Side-chain swaps in an antibody Fv against MazF

A loop asparagine of the bacterial mRNA interferase MazF marks this site, hydrogen-bonding to the backbone of the starting antibody's CDR-L3. All structures and outcomes here are computed, not measured.

Target: MVKRGDIISAVLPGDYGKPRPVLVVQSDLFDQHPSVTVLPITSHMVDAPLFRLSLDPERTGLNRPSQVMIDKATTIARKRLVQPIGRMPEDDMLRLNRLLAVFMGIVT

Starting Fv: VH: EVQLQQSGAELVKPGASVKLSCTASGFSITSSNMHWVKQRPEQGLEWIGRIRPSDGVTKYDPKFQGKATITADTSSNAAYLQLSSLTSEDTAVYFCARLTYDSSYWGQGTLVTVSS VL: DIVLTQSPASLAVSLGQRATISCRASESVETDPIDYAHWYQQKPGQPPKLLIYRLSKLQSGIPTRFSGSGSRTDFTLTINPVEADDVATYYCQQIFWDFLAFGGGTKLEIK

Predicted starting complex, target first:
Amino acid sequence: MVKRGDIISAVLPGDYGKPRPVLVVQSDLFDQHPSVTVLPITSHMVDAPLFRLSLDPERTGLNRPSQVMIDKATTIARKRLVQPIGRMPEDDMLRLNRLLAVFMGIVT
Amino acid sequence: EVQLQQSGAELVKPGASVKLSCTASGFSITSSNMHWVKQRPEQGLEWIGRIRPSDGVTKYDPKFQGKATITADTSSNAAYLQLSSLTSEDTAVYFCARLTYDSSYWGQGTLVTVSS
Amino acid sequence: DIVLTQSPASLAVSLGQRATISCRASESVETDPIDYAHWYQQKPGQPPKLLIYRLSKLQSGIPTRFSGSGSRTDFTLTINPVEADDVATYYCQQIFWDFLAFGGGTKLEIK
């Protein structure tokens, strides 16, 4: 069962059928919904702390340094999820929640 | 000091299964991925797969899907490779390793010989 | 399918000369560039030993006569000058999001 905080390989629109890691951010209350909202993960590192959350590969199951793209939330069909990779550490997930709430205008 | 100690050589018959062990010292396996690599005699390195011991999530090269099973036991700080339905093609040295984008630590290798 | 083509398969070099080993990656099967690649040395009966990581960074304790260069899809290991202790098999490796691939290997000999 896919849960919020899971890091999963997925094929996003515009990626030409090639998978990338994504972070599941959809609440588990909606785990029966046919779609899932995710944030892409990229290895193209930029210094943008309001839009990017850096991940430690040793703590996430990824093989290289990467960032969650806070500004690129995407909703996809659950069938586009390919394979589990790992899970976001709890402390990183708390930081992510704050950044996402600020980006979405829920808090200031 | 980081070390990976592997179990000893195995001589097994075709059709049997074998389970190899890799015990880590100097770090907790819950802080990393643990990899297994196959090397047939006089041949190159083949990545088998990896496990994330903290949550048990695995990934395998498609060639080893159904052949190899990787597990971990965090209480003994060890990873395991089980090989099933052994054939002569499975005769090889099997390495466990901690492999990252900037470092590598390897066990000494375990020779598995499949002979009738 | 990931194909990591390493050439040559074997190489004979005189002591003191330059050896160049190359590795070419097939088109990426992942989104985002593949820019993490390593070089290993392996002597018989031993596990592989990391020489160069991330295309060009020299691992601690490795002599400076080893160097790496290139790009994510076409990268090389250079040994200059070659010494007798360098007789070994060399492997390139690429790192993907959650899996790895190795090249076929290059056996270096002294002629």

Numbering runs sequentially along each chain. Binder residues carry VH or VL; all others are MazF's. Each candidate is built on the incumbent, the best design so far.

1. VH Arg98 salt-bridges Glu58, VL Ser28's backbone hydrogen-bonds to Lys18, VL Val29 grazes Lys18 and Pro19, and VL Tyr36 rests against Arg64 and Pro65. Does VH R98M with VL S28D, V29Q and Y36W weaken or strengthen binding? Result: It weakens predicted binding. VL Trp36 keeps the packing, but VH Met98 and VL Asp28 make no lasting contact, so lost polar bonds may be responsible.

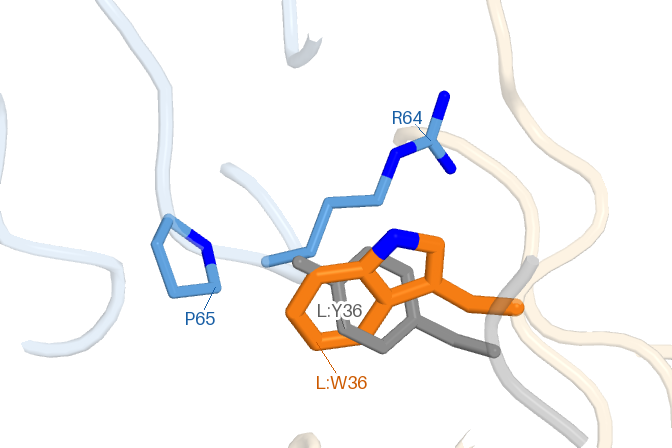
VL Y36W beside Arg64 and Pro65, with the old side chain gray, the new orange and target residues blue. Dashes in these pictures mark polar contacts in a single prediction; the discussion ignores those that don't recur across predictions.

2. VL Trp97 in CDR-L3 nestles among Pro21, Ile41, Thr42, Ser43, Leu62, Arg64 and Ser66. Does VL W97F strengthen the binder's hold? Result: Yes, predicted binding strengthens, making this the incumbent. VL Phe97 retains Pro21, Ser43, Leu62 and Arg64, plus the backbone bonds to Asn63. The smaller ring touches less but may fit more comfortably.

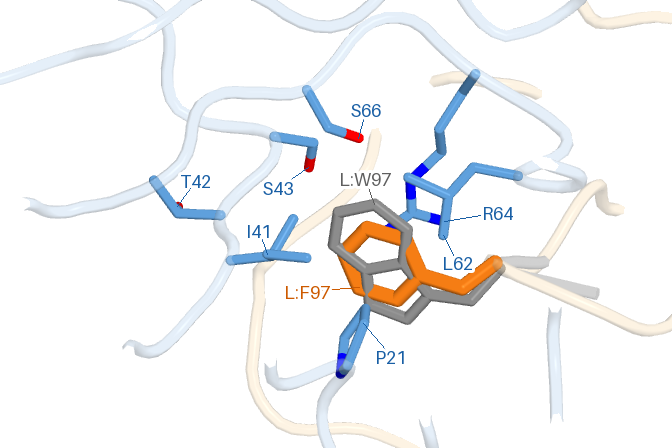
VL W97F among Pro21, Ile41, Thr42, Ser43, Leu62, Arg64 and Ser66.

3. VH Val57 in CDR-H2 lies against Pro84 and Ile85. How does VH V57I fare against the incumbent? Result: It is predicted to fare better and is kept. Isoleucine also reaches Gly86, suggesting that its extra carbon extends the nonpolar packing.

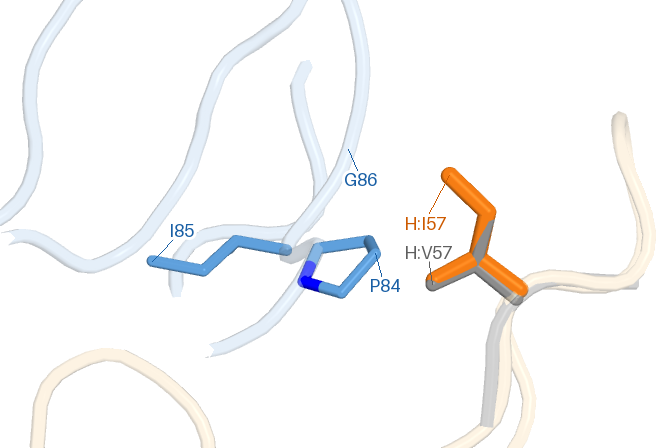
VH V57I beside Pro84, Ile85 and Gly86.

4. VH Ser31 grazes Glu58, VH Tyr101 meets Pro57 and shares Arg64 and Pro65 with VL Tyr36, and VL Asp98 touches Ile85. Is VH S31V and Y101G with VL Y36D and D98E an improvement? Result: No, it is a large predicted step backward. The binder cannot be placed reliably. Removing both rings from Pro65 is a plausible cause, though no swap is isolated.

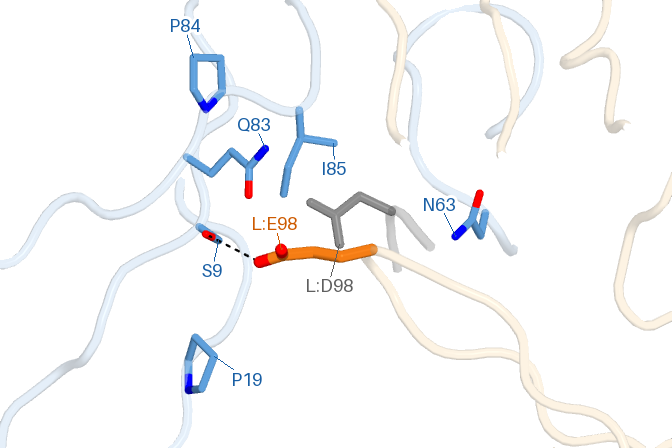
VL D98E with Pro19, Asn63, Gln83 and Ile85 nearby.

5. VH Asn33 hydrogen-bonds to Gly61 and Asn63, and VH Arg52 to the Arg59 and Arg87 backbones. VL Tyr36 and VL Phe97 both meet Arg64. Does VH N33Y and R52L with VL Y36Q and F97I weaken or strengthen binding? Result: It greatly weakens predicted binding. No dependable arrangement emerges, perhaps because hydrogen-bonding groups and aromatic packing change together.

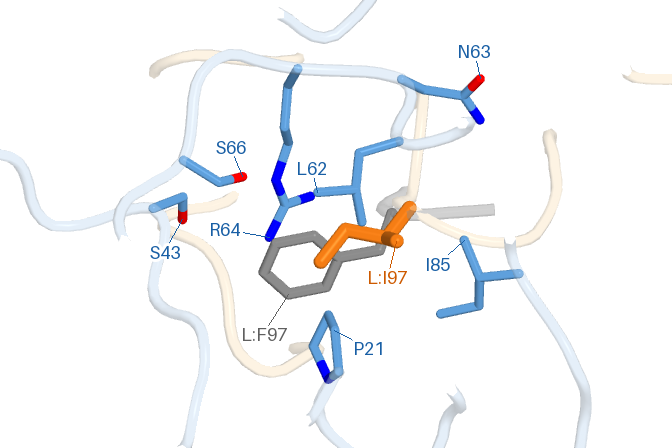
VL F97I laid onto the earlier design's pose, near Pro21, Ser43, Leu62 and Arg64.

6. VH Ser32 in CDR-H1 only brushes Glu58. Does VH S32Y strengthen the hold? Result: No, predicted binding stays roughly level, and the incumbent stands. Tyrosine presses against Glu58 while VH Arg98 loses its salt bridge there, so gain and loss may cancel.

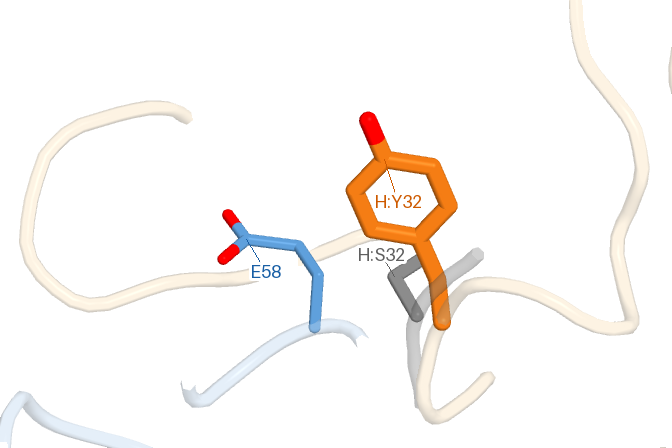
VH S32Y beside Glu58.

7. VL Pro33 in CDR-L1 scarcely reaches Ser43 and Arg64. How does VL P33N fare? Result: It fares far worse in the prediction. Asparagine finds no stable contact. So little lost contact cannot explain the drop; proline's rigidity may hold the loop in shape.

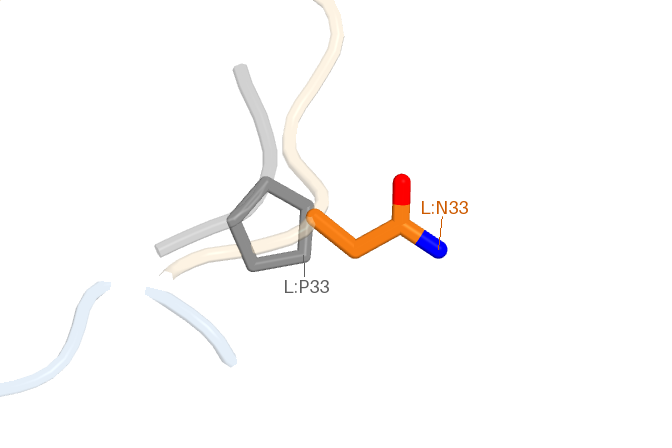
VL P33N, with no target residue close enough to draw.

8. VL Val29 grazes Pro19, while VL Ile95 touches Asn63 and bonds through its backbone to Arg64. Is VL V29D with I95L an improvement? Result: Yes, a predicted improvement, and both swaps are kept. VL Asp29 salt-bridges Arg64, VL Leu95 preserves the old contacts, and VL Phe99's backbone gains a bond to Asn63. Charge pairing plausibly helps, though neither swap is tested alone.

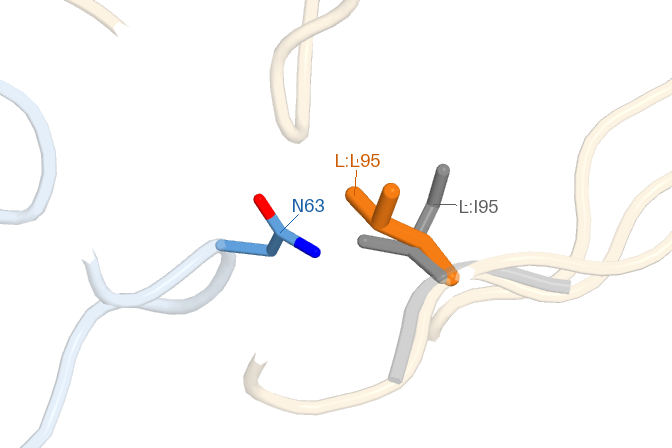
VL I95L beside Asn63.

9. VH Ser32 brushes Glu58, VH Ile57 covers Pro84 through Gly86, VL Asp29 pairs with Arg64, and VL Phe99's backbone bonds to Asn63. Does VH S32N and I57M with VL D29Y and F99Y weaken or strengthen binding? Result: It sharply weakens predicted binding. VH Asn32 meets Glu58, but the Arg64 salt bridge, Pro84 packing and VH hydrogen bonds to Asn63 and Gln83 disappear. These losses may add up.

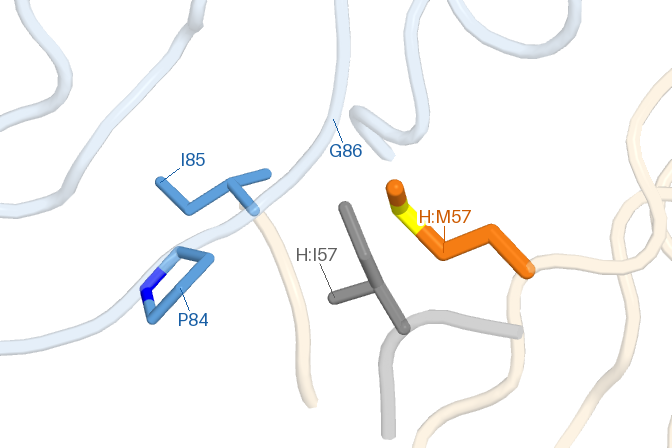
VH I57M beside Pro84, Ile85 and Gly86.

10. VH Tyr101 contacts Pro57 and Pro65, VL Asp29 pairs with Arg64, VL Phe96's backbone bonds to Asn63, and VL Asp98 touches Ile85. Does VH Y101F with VL D29W, F96L and D98G strengthen the hold? Result: No, predicted binding gets much weaker. The binder's placement becomes uncertain. Losing the charge pair or loosening CDR-L3 with glycine could contribute.

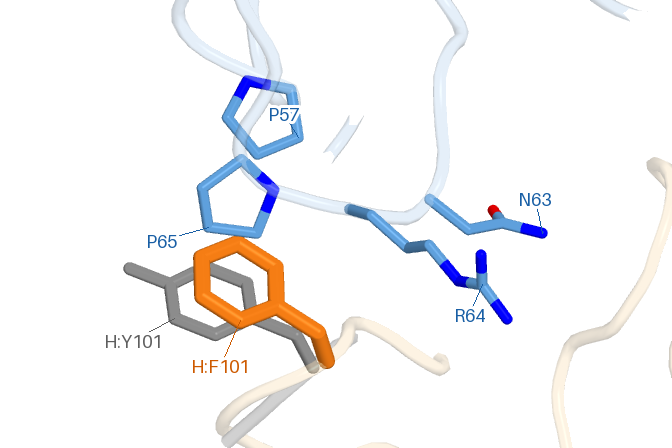
VH Y101F laid onto the earlier design's pose, near Pro57, Asn63, Arg64 and Pro65.

11. VH Arg98 in CDR-H3 salt-bridges Glu58, and VL Thr31 skims Arg20. How does VH R98K with VL T31Y fare? Result: About equally in the prediction, so neither is kept. Lysine preserves the salt bridge, while tyrosine merely brushes Arg20, Thr42 and His44, apparently adding little.

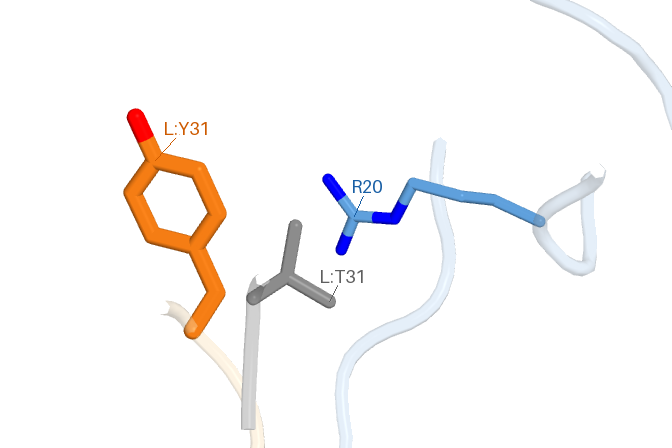
VL T31Y beside Arg20.

12. VH Asp55 grazes Gly86 and Arg87, VL Glu30 brushes Lys18, VL Thr31 skims Arg20, and VL Phe99's backbone bonds to Asn63. Is VH D55L with VL E30I, T31D and F99Y an improvement? Result: Yes, a predicted improvement, and all are carried forward. VL Asp31 salt-bridges Arg20 and hydrogen-bonds to Thr42 and the Ser43 backbone. VL Ile30 lies against Asp15, Lys18 and Arg20, VH Leu55 settles onto Gly86 and Arg87, and VL Tyr99 keeps the backbone bond. Several marginal contacts become substantial and may share the credit.

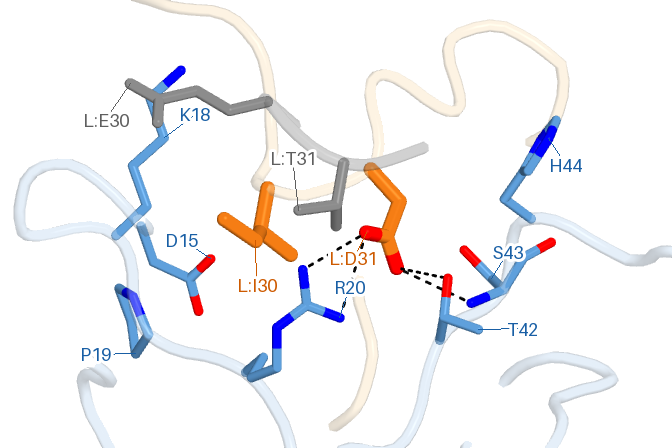
VL T31D and E30I near Asp15, Lys18, Arg20, Thr42 and Ser43.

13. VL Ser28 hydrogen-bonds to Lys18 through backbone and side chain. Does VL S28A weaken or strengthen binding? Result: Neither; predicted binding is steady, and the incumbent remains. Alanine keeps the backbone bond, suggesting that the hydroxyl is dispensable.

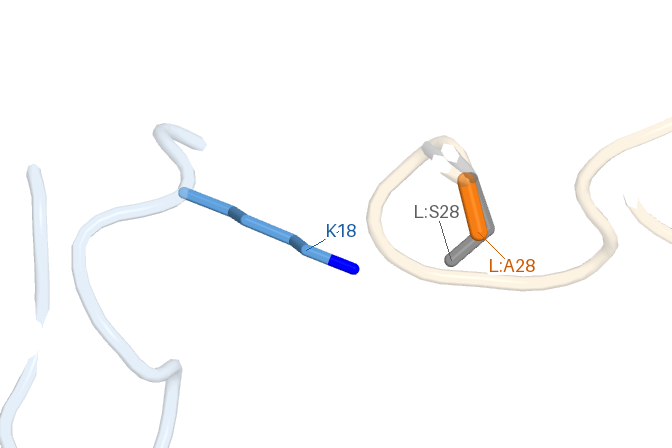
VL S28A beside Lys18.

14. VL Leu95 rests against Asn63, its backbone bonded to Arg64. Does VL L95M strengthen the hold? Result: No, predicted binding stays roughly where it was, and leucine remains. Methionine makes the same contacts, although VL Tyr99 loses its Asn63 bond. The position seems to tolerate similar nonpolar side chains.

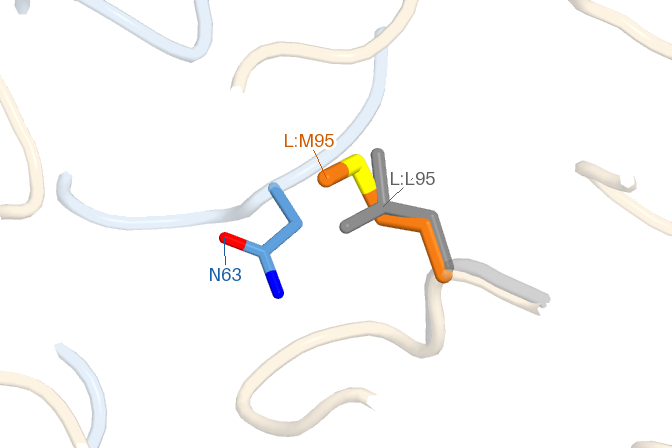
VL L95M beside Asn63.

15. VL Asp31 bonds with Arg20, Thr42 and Ser43. How does VL D31W fare? Result: It is predicted to fare worse. Tryptophan leans on Asp15 and Arg20 but gives up the salt bridge and hydrogen bonds. New contacts from VL Glu27 to Lys18 and VL Asp32 to Ser43 apparently cannot compensate.

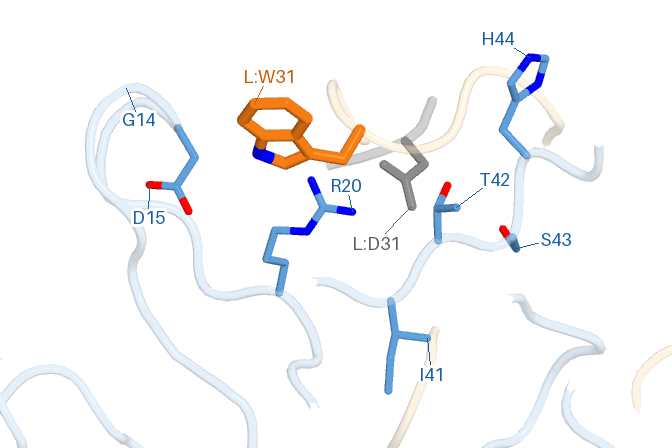
VL D31W near Asp15, Arg20, Thr42 and Ser43.

16. VL Ser28 bonds to Lys18, VL Asp29 and VL Pro33 engage Arg64, and VL Asp31 pairs with Arg20. Is VL S28D, D29G, D31N and P33A an improvement? Result: No, it is a large predicted step backward. VL Asp28 and VL Asn31 hold nothing steadily, while VL Gly29 and VL Ala33 only graze MazF. Losing the charge pairs along with proline probably loosens CDR-L1.

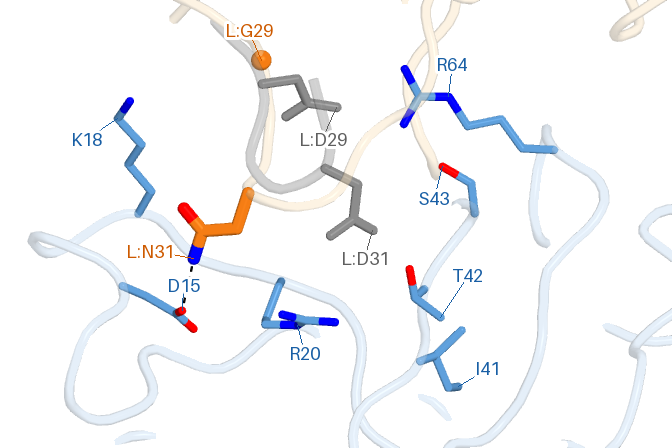
VL D31N and D29G near Lys18, Arg20, Thr42 and Arg64.

17. VL Asp29 salt-bridges Arg64. Does VL D29R weaken or strengthen binding? Result: It weakens predicted binding. Arginine contacts Lys18 and Arg20 and hydrogen-bonds to the Pro19 backbone. The lost salt bridge and the like charge beside Arg20 probably outweigh these gains.

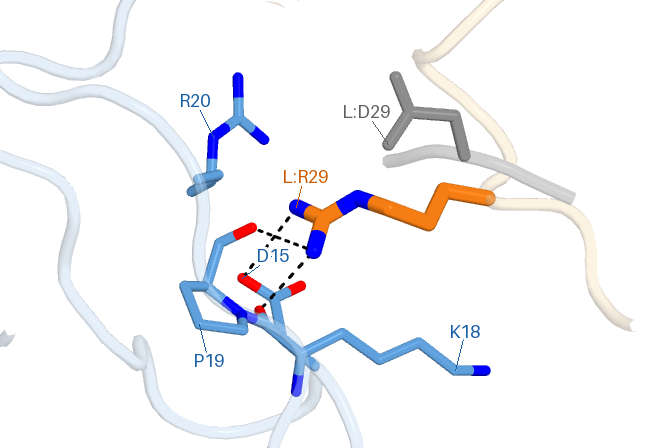
VL D29R near Asp15, Lys18, Pro19 and Arg20, with the old binder laid onto the new pose.

Candidate 12 is the best overall, predicted to bind far better than the start, with a confidently modelled interface. It carries VH D55L and V57I with VL V29D, E30I, T31D, I95L, W97F and F99Y.

Final Fv: VH: EVQLQQSGAELVKPGASVKLSCTASGFSITSSNMHWVKQRPEQGLEWIGRIRPSLGITKYDPKFQGKATITADTSSNAAYLQLSSLTSEDTAVYFCARLTYDSSYWGQGTLVTVSS VL: DIVLTQSPASLAVSLGQRATISCRASESDIDDPIDYAHWYQQKPGQPPKLLIYRLSKLQSGIPTRFSGSGSRTDFTLTINPVEADDVATYYCQQLFFDYLAFGGGTKLEIK

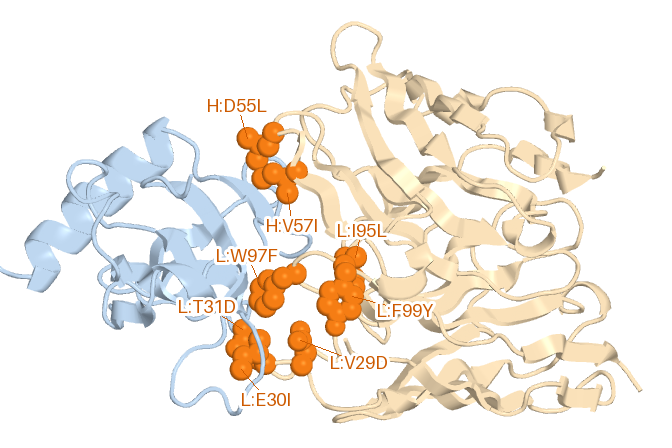
The final complex, with MazF pale blue, the binder pale orange and side chains that differ from the start as orange spheres.

For this target, the predictions favor a CDR-L3 backbone bonded to Asn63, with phenylalanine rather than tryptophan at VL 97. In CDR-L1 they favor aspartates at VL 29 and VL 31, facing Arg64 and Arg20, and proline at VL 33. Along Pro84 through Arg87 they favor nonpolar side chains: isoleucine at VH 57 and, less certainly, leucine at VH 55.

Evidence from combined swaps also supports isoleucine at VL 30, a positive charge at VH 98 for Glu58, and aromatic rings at VH 101 and VL 36 over Pro65. VL 28 tolerates alanine, and VL 95 methionine. The predictions argue against reversing the charge at VL 29, trading the polar bonds of VL 31 for bulk, or replacing VL Pro33 merely because it touches little.